The target was a GrxA family glutaredoxin.

Target sequence: MKVVIYGKDQCVFCKRAKQLVEERDVDNEYIDIIETGLGKEGLEKIVGGPVTSVPQIFVDDVHVGGYTDLVSYLNKPNKPEVEE

Starting nanobody, numbered sequentially along the chain: EVQLVESGGGLVQPGRSLTLSCAASGFTLSIFYMGWYRQAPGKQRELVAAINSKETVYADSVKGRFTISRDNAKNSIYLQMNSLRPEDTALYYCAINLLPTPAALYNIRPAYWGQGTQVTVSS

Folding the sequences together gives this model.
Amino acid sequence: MKVVIYGKDQCVFCKRAKQLVEERDVDNEYIDIIETGLGKEGLEKIVGGPVTSVPQIFVDDVHVGGYTDLVSYLNKPNKPEVEE
Amino acid sequence: EVQLVESGGGLVQPGRSLTLSCAASGFTLSIFYMGWYRQAPGKQRELVAAINSKETVYADSVKGRFTISRDNAKNSIYLQMNSLRPEDTALYYCAINLLPTPAALYNIRPAYWGQGTQVTVSS
């Protein structure tokens, strides 16, 4: 399992998402969309639609949403064998 | 805002070498994979090589012959192609993947593409 978090500085839920994956010892990557120059436009390209907030989070290259979506994903007891 | 400009393509004889260059603007090379895909006539576009801050990835068909490198100061990548074969003939595209996993290089369409540079290997 690999979690990729797109976020920015001064973002509380971005920090919480990073902390959560670190606490769960999940292989993860944090990408600052301002520092990298990705911006909102670049993030919209990877998400495939409009983006109004950060964080935007991917698990095994599948977009799961924001912080609360990540929490829900990580807490599911029997994850589907095939992800859609 | 993000632009990728390829150069260095051409016509060469089998066994010779070429170096492709790709300059990125509007984007900072970092953890993202930037790399090369190629498409021969009648074939699907395929990964050739990619590089990020941590690692390189090569297609099996080019291992040992091609070397990818990057120059962070110039925000550029290079593909050194040695021992070229007729089957290397293709349009070579520079691309950026915004998911920094090796699997995404094969499974996710790159977010940014260049216009492509033609490499033709023929006698």
């Amino acid at each position: 399992m690999k979690v990729v978090i797109y976020g920015k500085d001064q973002c509380v839920f971005c920090k919480r998402a990073k902390q959560l994956v670190e606490e769960r010892d999940v292989d993860n990557e944090y990408i600052d969309i301002i520092e990298t120059g990705l911006g909102k436009e670049g993030l919209e390209k990877i998400v495939g639609g409009p983006v109004t907030s950060v964080p935007q989070i991917f698990v095994d290259d599948v977009h799961v949403g924001g912080y609360t979506d990540l929490v829900s994903y990580l807490n599911k007891p029997n994850k589907p064998e095939v992800e859609e | 805002e993000v632009q990728l400009v390829e150069s260095g393509g051409g016509l060469v004889q089998p066994g010779r070498s070429l170096t492709l260059s790709c300059a990125a603007s509007g984007f900072t090379l970092s953890i993202f994979y930037m790399g090369w895909y190629r498409q021969a006539p009648g074939k699907q576009r395929e990964l050739v090589a990619a590089i990020n801050s941590k690692e390189t990835v090569y297609a099996d068909s080019v291992k040992g012959r091609f070397t990818i490198s990057r120059d962070n100061a110039k925000n550029s990548i290079y593909l050194q192609m040695n021992s070229l074969r007729p089957e290397d003939t293709a349009l070579y595209y520079c691309a950026i993947n915004l998911l920094p996993t090796p699997a995404a290089l094969y499974n996710i369409r790159p977010a940014y593409w260049g216009q492509g540079t033609q490499v033709t290997v023929s006698s």

Every structure and every effect on binding described here was computed, and none was measured.

## Mutant 1: L99M

L99M replaced a leucine in the binder's CDR3 with methionine. The starting design, which served as the first baseline, had no reliably modelled position on the target, so the leucine's partners were unknown. The change was predicted to be neutral and was not kept. The mutant could not be placed either, and the similar size and hydrophobicity of the two side chains may explain why little changed.

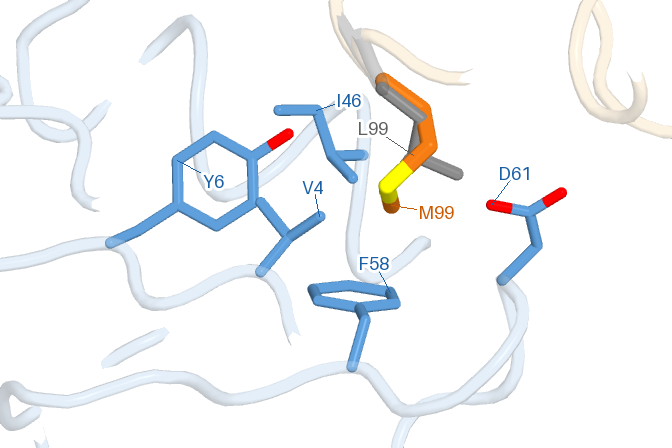
L99M is shown near target V4, Y6, I46, F58 and D61, with the old side chain in gray, the new one in orange and target residues in blue. In every panel, a dashed line is a polar contact in that particular model; the description keeps to bonds found in a majority of the models.

## Mutant 2: P100V

P100V exchanged the neighbouring CDR3 proline, whose contacts were also unknown, for valine. Computed binding went down, and the baseline stayed as it was. Proline restricts the backbone, so its removal may have loosened the loop, but there was no dependable model of the complex to support this idea.

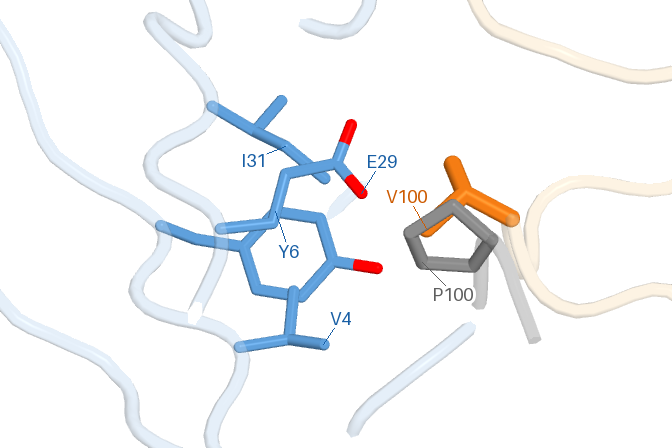
P100V is shown with target V4, Y6, E29 and I31.

## Mutant 3: F27Q/L99W

F27Q/L99W made an aromatic CDR1 position polar and put a bulky ring into CDR3. Neither original residue had contacts that could be trusted. The pair came out behind in the prediction and was dropped. With the binding mode still uncertain, the cost could have come from losing the phenylalanine, adding the tryptophan, or both.

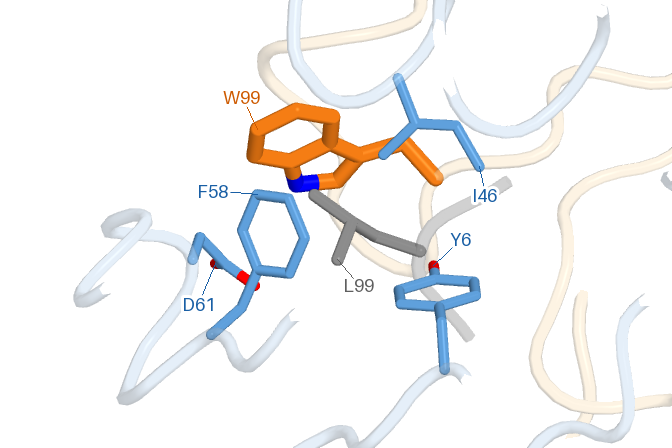
L99W appears beside target Y6, I46, F58 and D61.

## Mutant 4: A104S/I108E

A104S/I108E introduced a hydroxyl and a negative charge at two nonpolar CDR3 positions with no established partners. This mutant was expected to be a weaker binder than the baseline and was set aside. It found no clear position on the target, and the effects of the two changes could not be separated.

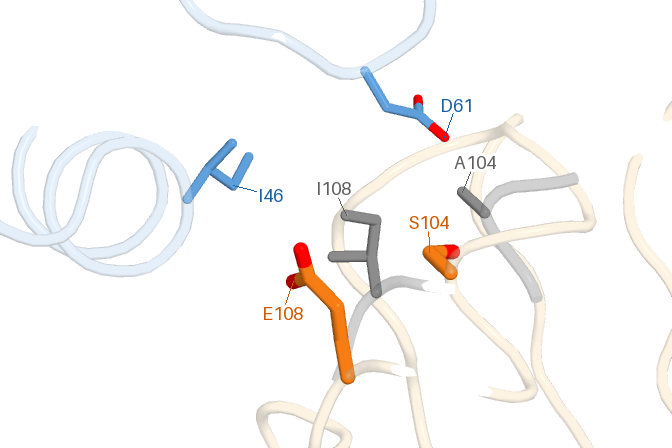
A104S/I108E is drawn with target I46 and D61.

## Mutant 5: Y112T

Y112T put a small, branched threonine at the end of CDR3, in place of a tyrosine whose contacts were undetermined. The change was predicted to be deleterious, so the tyrosine stayed. The complex remained poorly defined, though one possibility is that the ring offered a packing surface that threonine could not match.

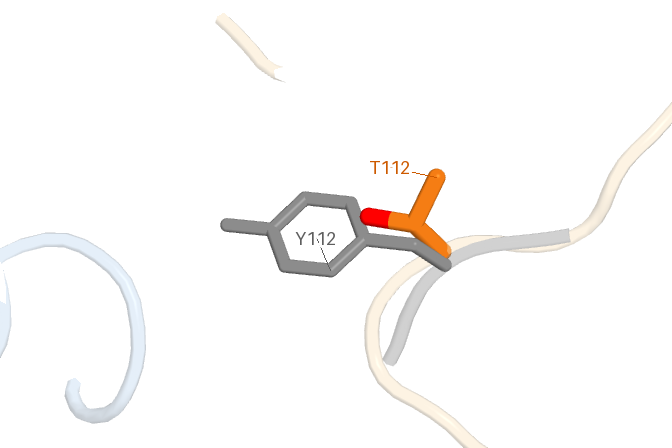
Y112T is shown with the old binder laid onto the new pose and no target residue close enough to draw.

## Mutant 6: A104K

A104K gave a CDR3 alanine, still without known partners, a long and positively charged side chain. Computed binding fell, and the change was discarded. The size or the charge of lysine may have been unwelcome, but the model was too uncertain to tell which.

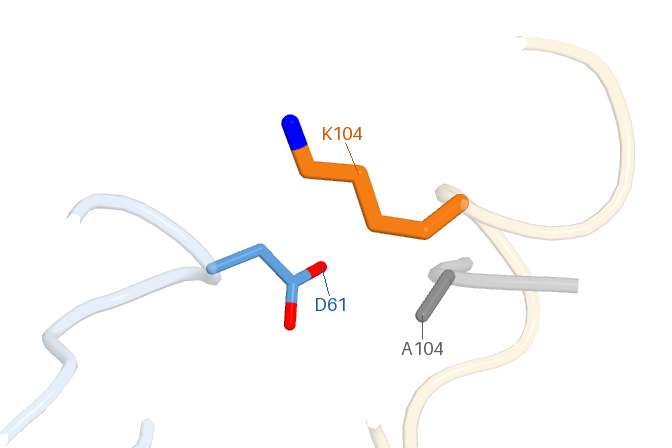
A104K is shown next to target D61.

## Mutant 7: T56I/I108T

T56I/I108T made a CDR2 position more hydrophobic and a CDR3 position more polar. No contacts could be assigned to either old residue. The mutant came out about level with the baseline in the prediction and was not adopted. Its placement was still unresolved. Both changes preserved a beta-branched shape and may have been mild, although opposing effects could also have cancelled.

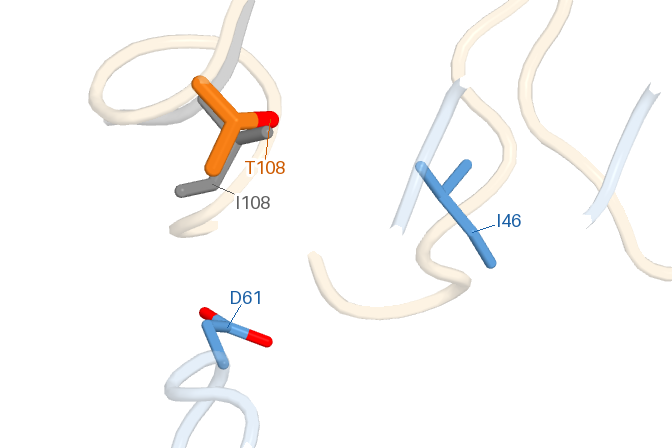
I108T appears with target I46 and D61.

## Mutant 8: P110R

P110R replaced a proline late in CDR3, again with no known contacts, with arginine. The mutant was expected to be a stronger binder and became the new baseline.

The binder now took up a well-defined position. Its R110 formed hydrogen bonds to the backbone of target I46 and D61 and lay against the I46 side chain. Arginine suits such a site because its guanidinium group can donate hydrogen bonds to backbone carbonyls while its aliphatic stem covers nonpolar surface. These contacts probably anchored the loop, and release from the proline's constraint may also have helped.

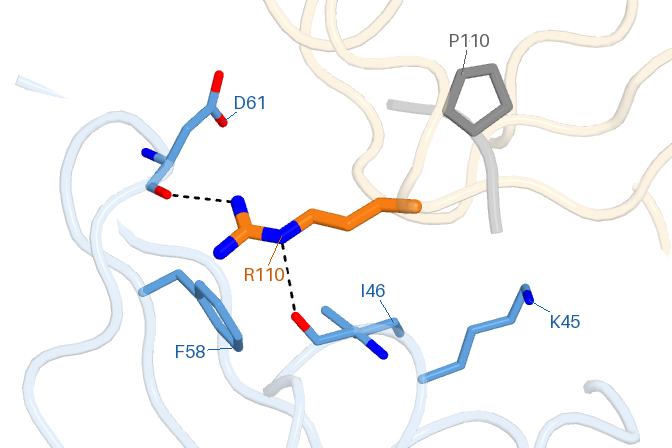
P110R is shown among target K45, I46, F58 and D61.

## Mutant 9: I31W

I31W enlarged the binder's I31, a CDR1 residue that rested against target E29 and the target's own I31. Computed binding went down relative to the P110R baseline, and isoleucine was retained. The binder could no longer be placed reliably. Both target residues lie in a strand, and an indole ring was probably too large for the space that isoleucine had occupied against it.

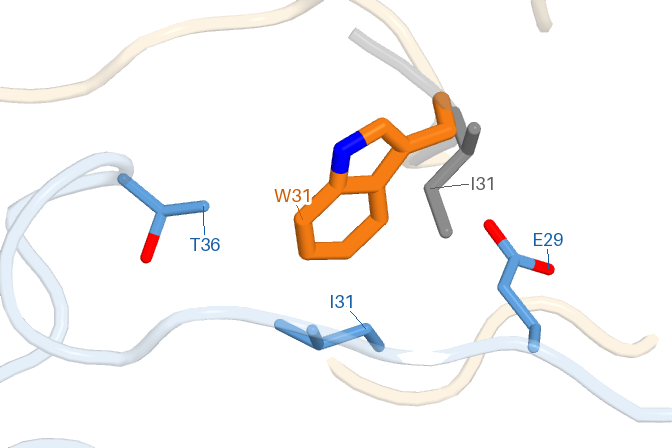
Binder I31W is drawn with target E29, I31 and T36.

## Mutant 10: L29I/A104S

L29I/A104S altered a CDR1 leucine that made no lasting contact with the target and a CDR3 alanine that only grazed target D61. The pair came out ahead in the prediction, and both changes were carried forward.

Binder I29 still had no steady partner, and S104 remained at the edge of contact with D61. Elsewhere, binder L99 gained packing against target V4. A subtle adjustment of the loops is a plausible reason, but neither change can be credited alone. A104S had also been part of the rejected mutant 4, with a different partner and baseline.

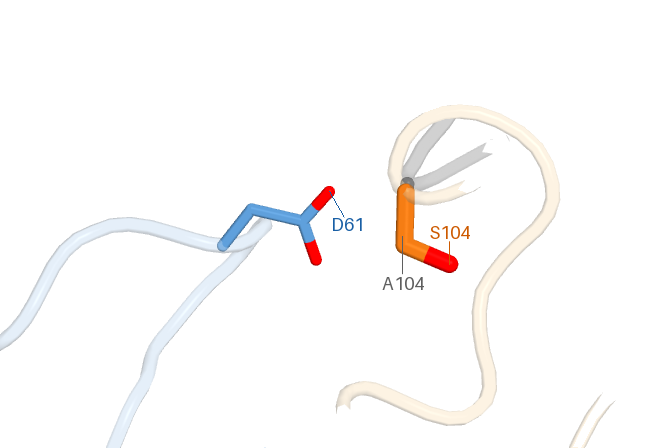
A104S is shown beside target D61.

## Mutant 11: P100T

P100T placed threonine where the CDR3 proline packed against the target's strand residues V4, E29 and I31. The change was predicted to be deleterious, and the baseline was left unchanged.

The binder shifted, and T100 hydrogen-bonded to target D61 through both backbone and side chain. Binder I29 gained packing against target I31 and T36. However, binder F32 left target T36, and binder L98 lost its backbone hydrogen bond to target Y6 and its packing against L38. Binder K54 also came close to the similarly charged target K2. The new interactions apparently did not repay these costs.

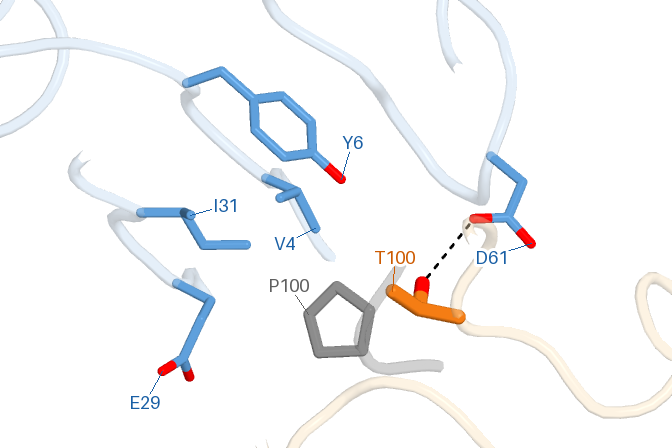
P100T appears with target V4, Y6, E29, I31 and D61.

## Mutant 12: L99V/P100T

L99V/P100T combined the same threonine with a shorter neighbour. In the baseline, binder L99 touched target V4, Y6, I46, F58 and D61, while P100 touched target V4, E29 and I31. Computed binding went up, and the double mutant became the baseline.

The binder shifted again. V99 packed only against target D61, to which T100 made backbone and side-chain hydrogen bonds. In CDR1, I29 reached target I31 and T36, and binder I31 reached target V4. Binder T28 lost a backbone hydrogen bond with target T36, and F32 moved off target I31 and T36.

Only L99V separated this mutant from mutant 11, so valine was favored over leucine when T100 was present. Perhaps the smaller side chain fitted the shifted loop more easily. L99V was not tested beside the original proline.

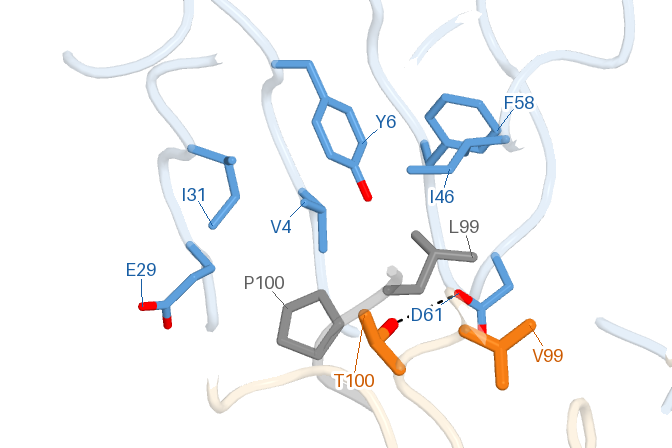
L99V/P100T is shown with target V4, Y6, E29, I31, I46, F58 and D61.

## Mutant 13: T28F

T28F put an aromatic ring on a CDR1 position that no longer had a steady contact with the target. The change was predicted to be beneficial and was kept. F28 made no lasting contact either, so the interface did not explain the gain. An effect on the shape of CDR1 is one possibility.

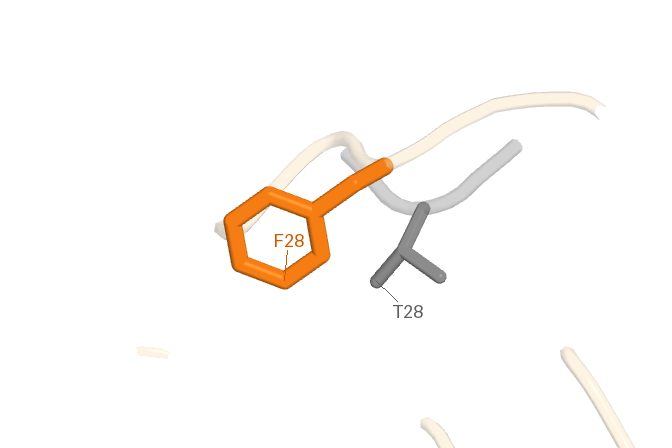
T28F is shown with no target residue near enough to draw.

## Mutant 14: I31W/R110W

I31W/R110W introduced tryptophan into both CDR1 and CDR3. Binder I31 had been packing against target V4, E29 and I31, while R110 lay on target I46 and hydrogen-bonded to the backbone of I46 and D61. The mutant came out far behind in the prediction and was rejected.

No well-defined binding mode remained. Tryptophan cannot reproduce arginine's reach and spread of hydrogen-bond donors, and I31W had already been unfavorable alone. Both changes may have contributed, but the share due to R110W was not isolated.

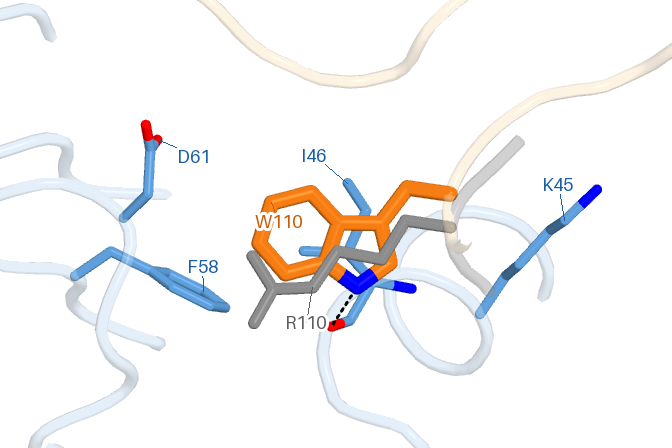
R110W is drawn among target K45, I46, F58 and D61.

## Mutant 15: M34R/N97R

M34R/N97R placed arginines at the end of CDR1 and the start of CDR3, where neither old residue touched the target consistently. This mutant was expected to be a stronger binder and took over as the baseline.

Neither arginine found a steady partner on the target. Binder R109 lost its hydrogen bond to the backbone of target K45, and the backbone of binder A111 lost one to the same lysine. The contacts therefore did not account for the result, which might have reflected altered loop support or overall charge.

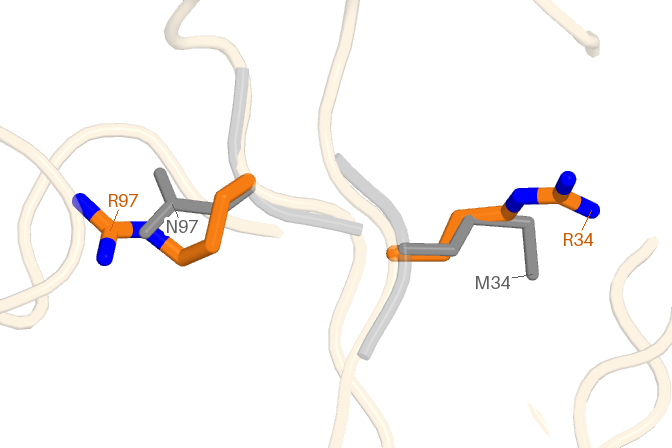
M34R/N97R appears with no target residue close enough to be drawn.

## Mutant 16: K54E

K54E reversed the charge of a CDR2 lysine that sat near the positively charged target K2. Computed binding was essentially unchanged, and the baseline kept its lysine. E54 did form a salt bridge with K2. Such pairs often yield little when water competes for both charges, which may be why turning repulsion into attraction brought no clear benefit.

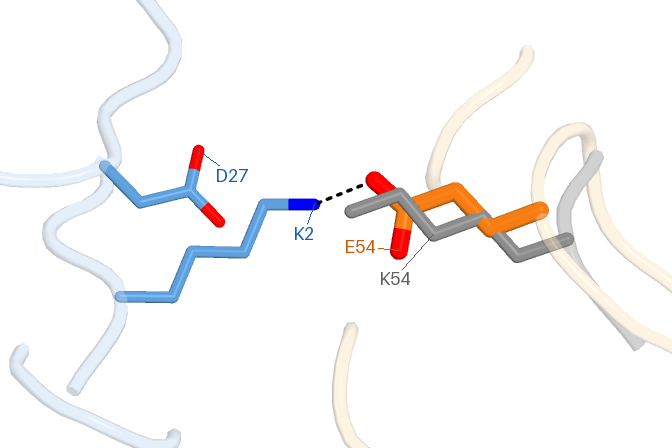
K54E is shown with target K2 and D27.

## Mutant 17: Y112N

Y112N substituted a short amide for the CDR3 tyrosine, which lay against K45 in a target helix. The change was predicted to be strongly deleterious and was not kept. The binder lost its defined position on the target. A tyrosine ring gives a lysine side chain a broad face to rest on, which asparagine probably could not supply. The earlier result for Y112T fitted the same preference for a large ring.

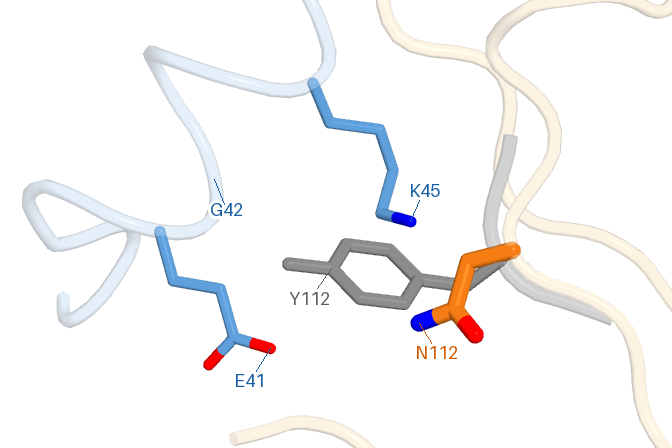
Y112N is shown with target E41, G42 and K45, with the mutant laid onto the earlier design's pose.

## The best design and what the target favored

The best design was mutant 15, which carried T28F/L29I/M34R/N97R/L99V/P100T/A104S/P110R. It was expected to be a far stronger binder than the starting nanobody, and its interface was modelled with confidence.

Final sequence: EVQLVESGGGLVQPGRSLTLSCAASGFFISIFYRGWYRQAPGKQRELVAAINSKETVYADSVKGRFTISRDNAKNSIYLQMNSLRPEDTALYYCAIRLVTTPASLYNIRRAYWGQGTQVTVSS

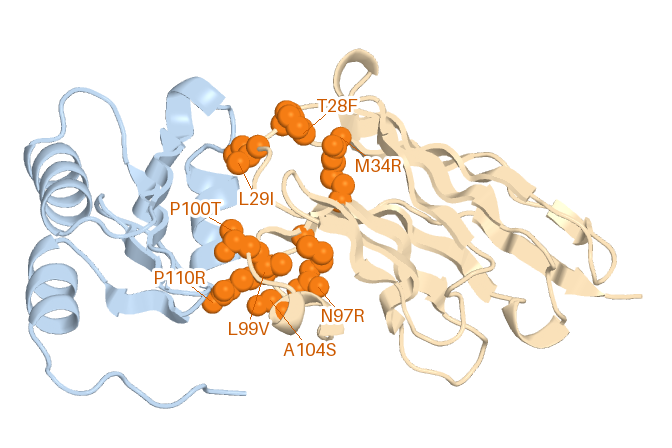
The whole final complex is shown with the target in pale blue, the binder in pale orange and the side chains that differ from the start as orange spheres.

The predictions favored a CDR3 that supplied hydrogen bonds around the target's D61 loop. Arginine at binder position 110 linked the backbones of target I46 and D61 and packed against I46 and F58. The small hydroxyl residues T100, T101 and S104 all hydrogen-bonded to D61, with a compact valine preferred at 99 alongside T100.

Hydrophobic and aromatic side chains carried the rest of the modelled interface. In CDR1, F27 covered target G37 and L38, I29 met target I31, T36 and L38, binder I31 lay on target V4, E29 and I31, and F32 touched target Y6 and I46. In CDR3, L98 and Y112 packed against the target helix at K45. Binder F28 and the R34/R97 pair were favored without any steady target contact, whereas a salt bridge from position 54 offered no clear advantage.

The predictions argued against tryptophan at binder position 31, alone or with R110W, and against small polar residues at 112. On the baselines where they were tried, they also disfavored lysine at 104 and replacing P100 while leucine remained at 99. Overall, they favored keeping arginine at 110, a tyrosine ring at 112, a modest aliphatic side chain at 31 and small hydrogen-bonding residues facing target D61.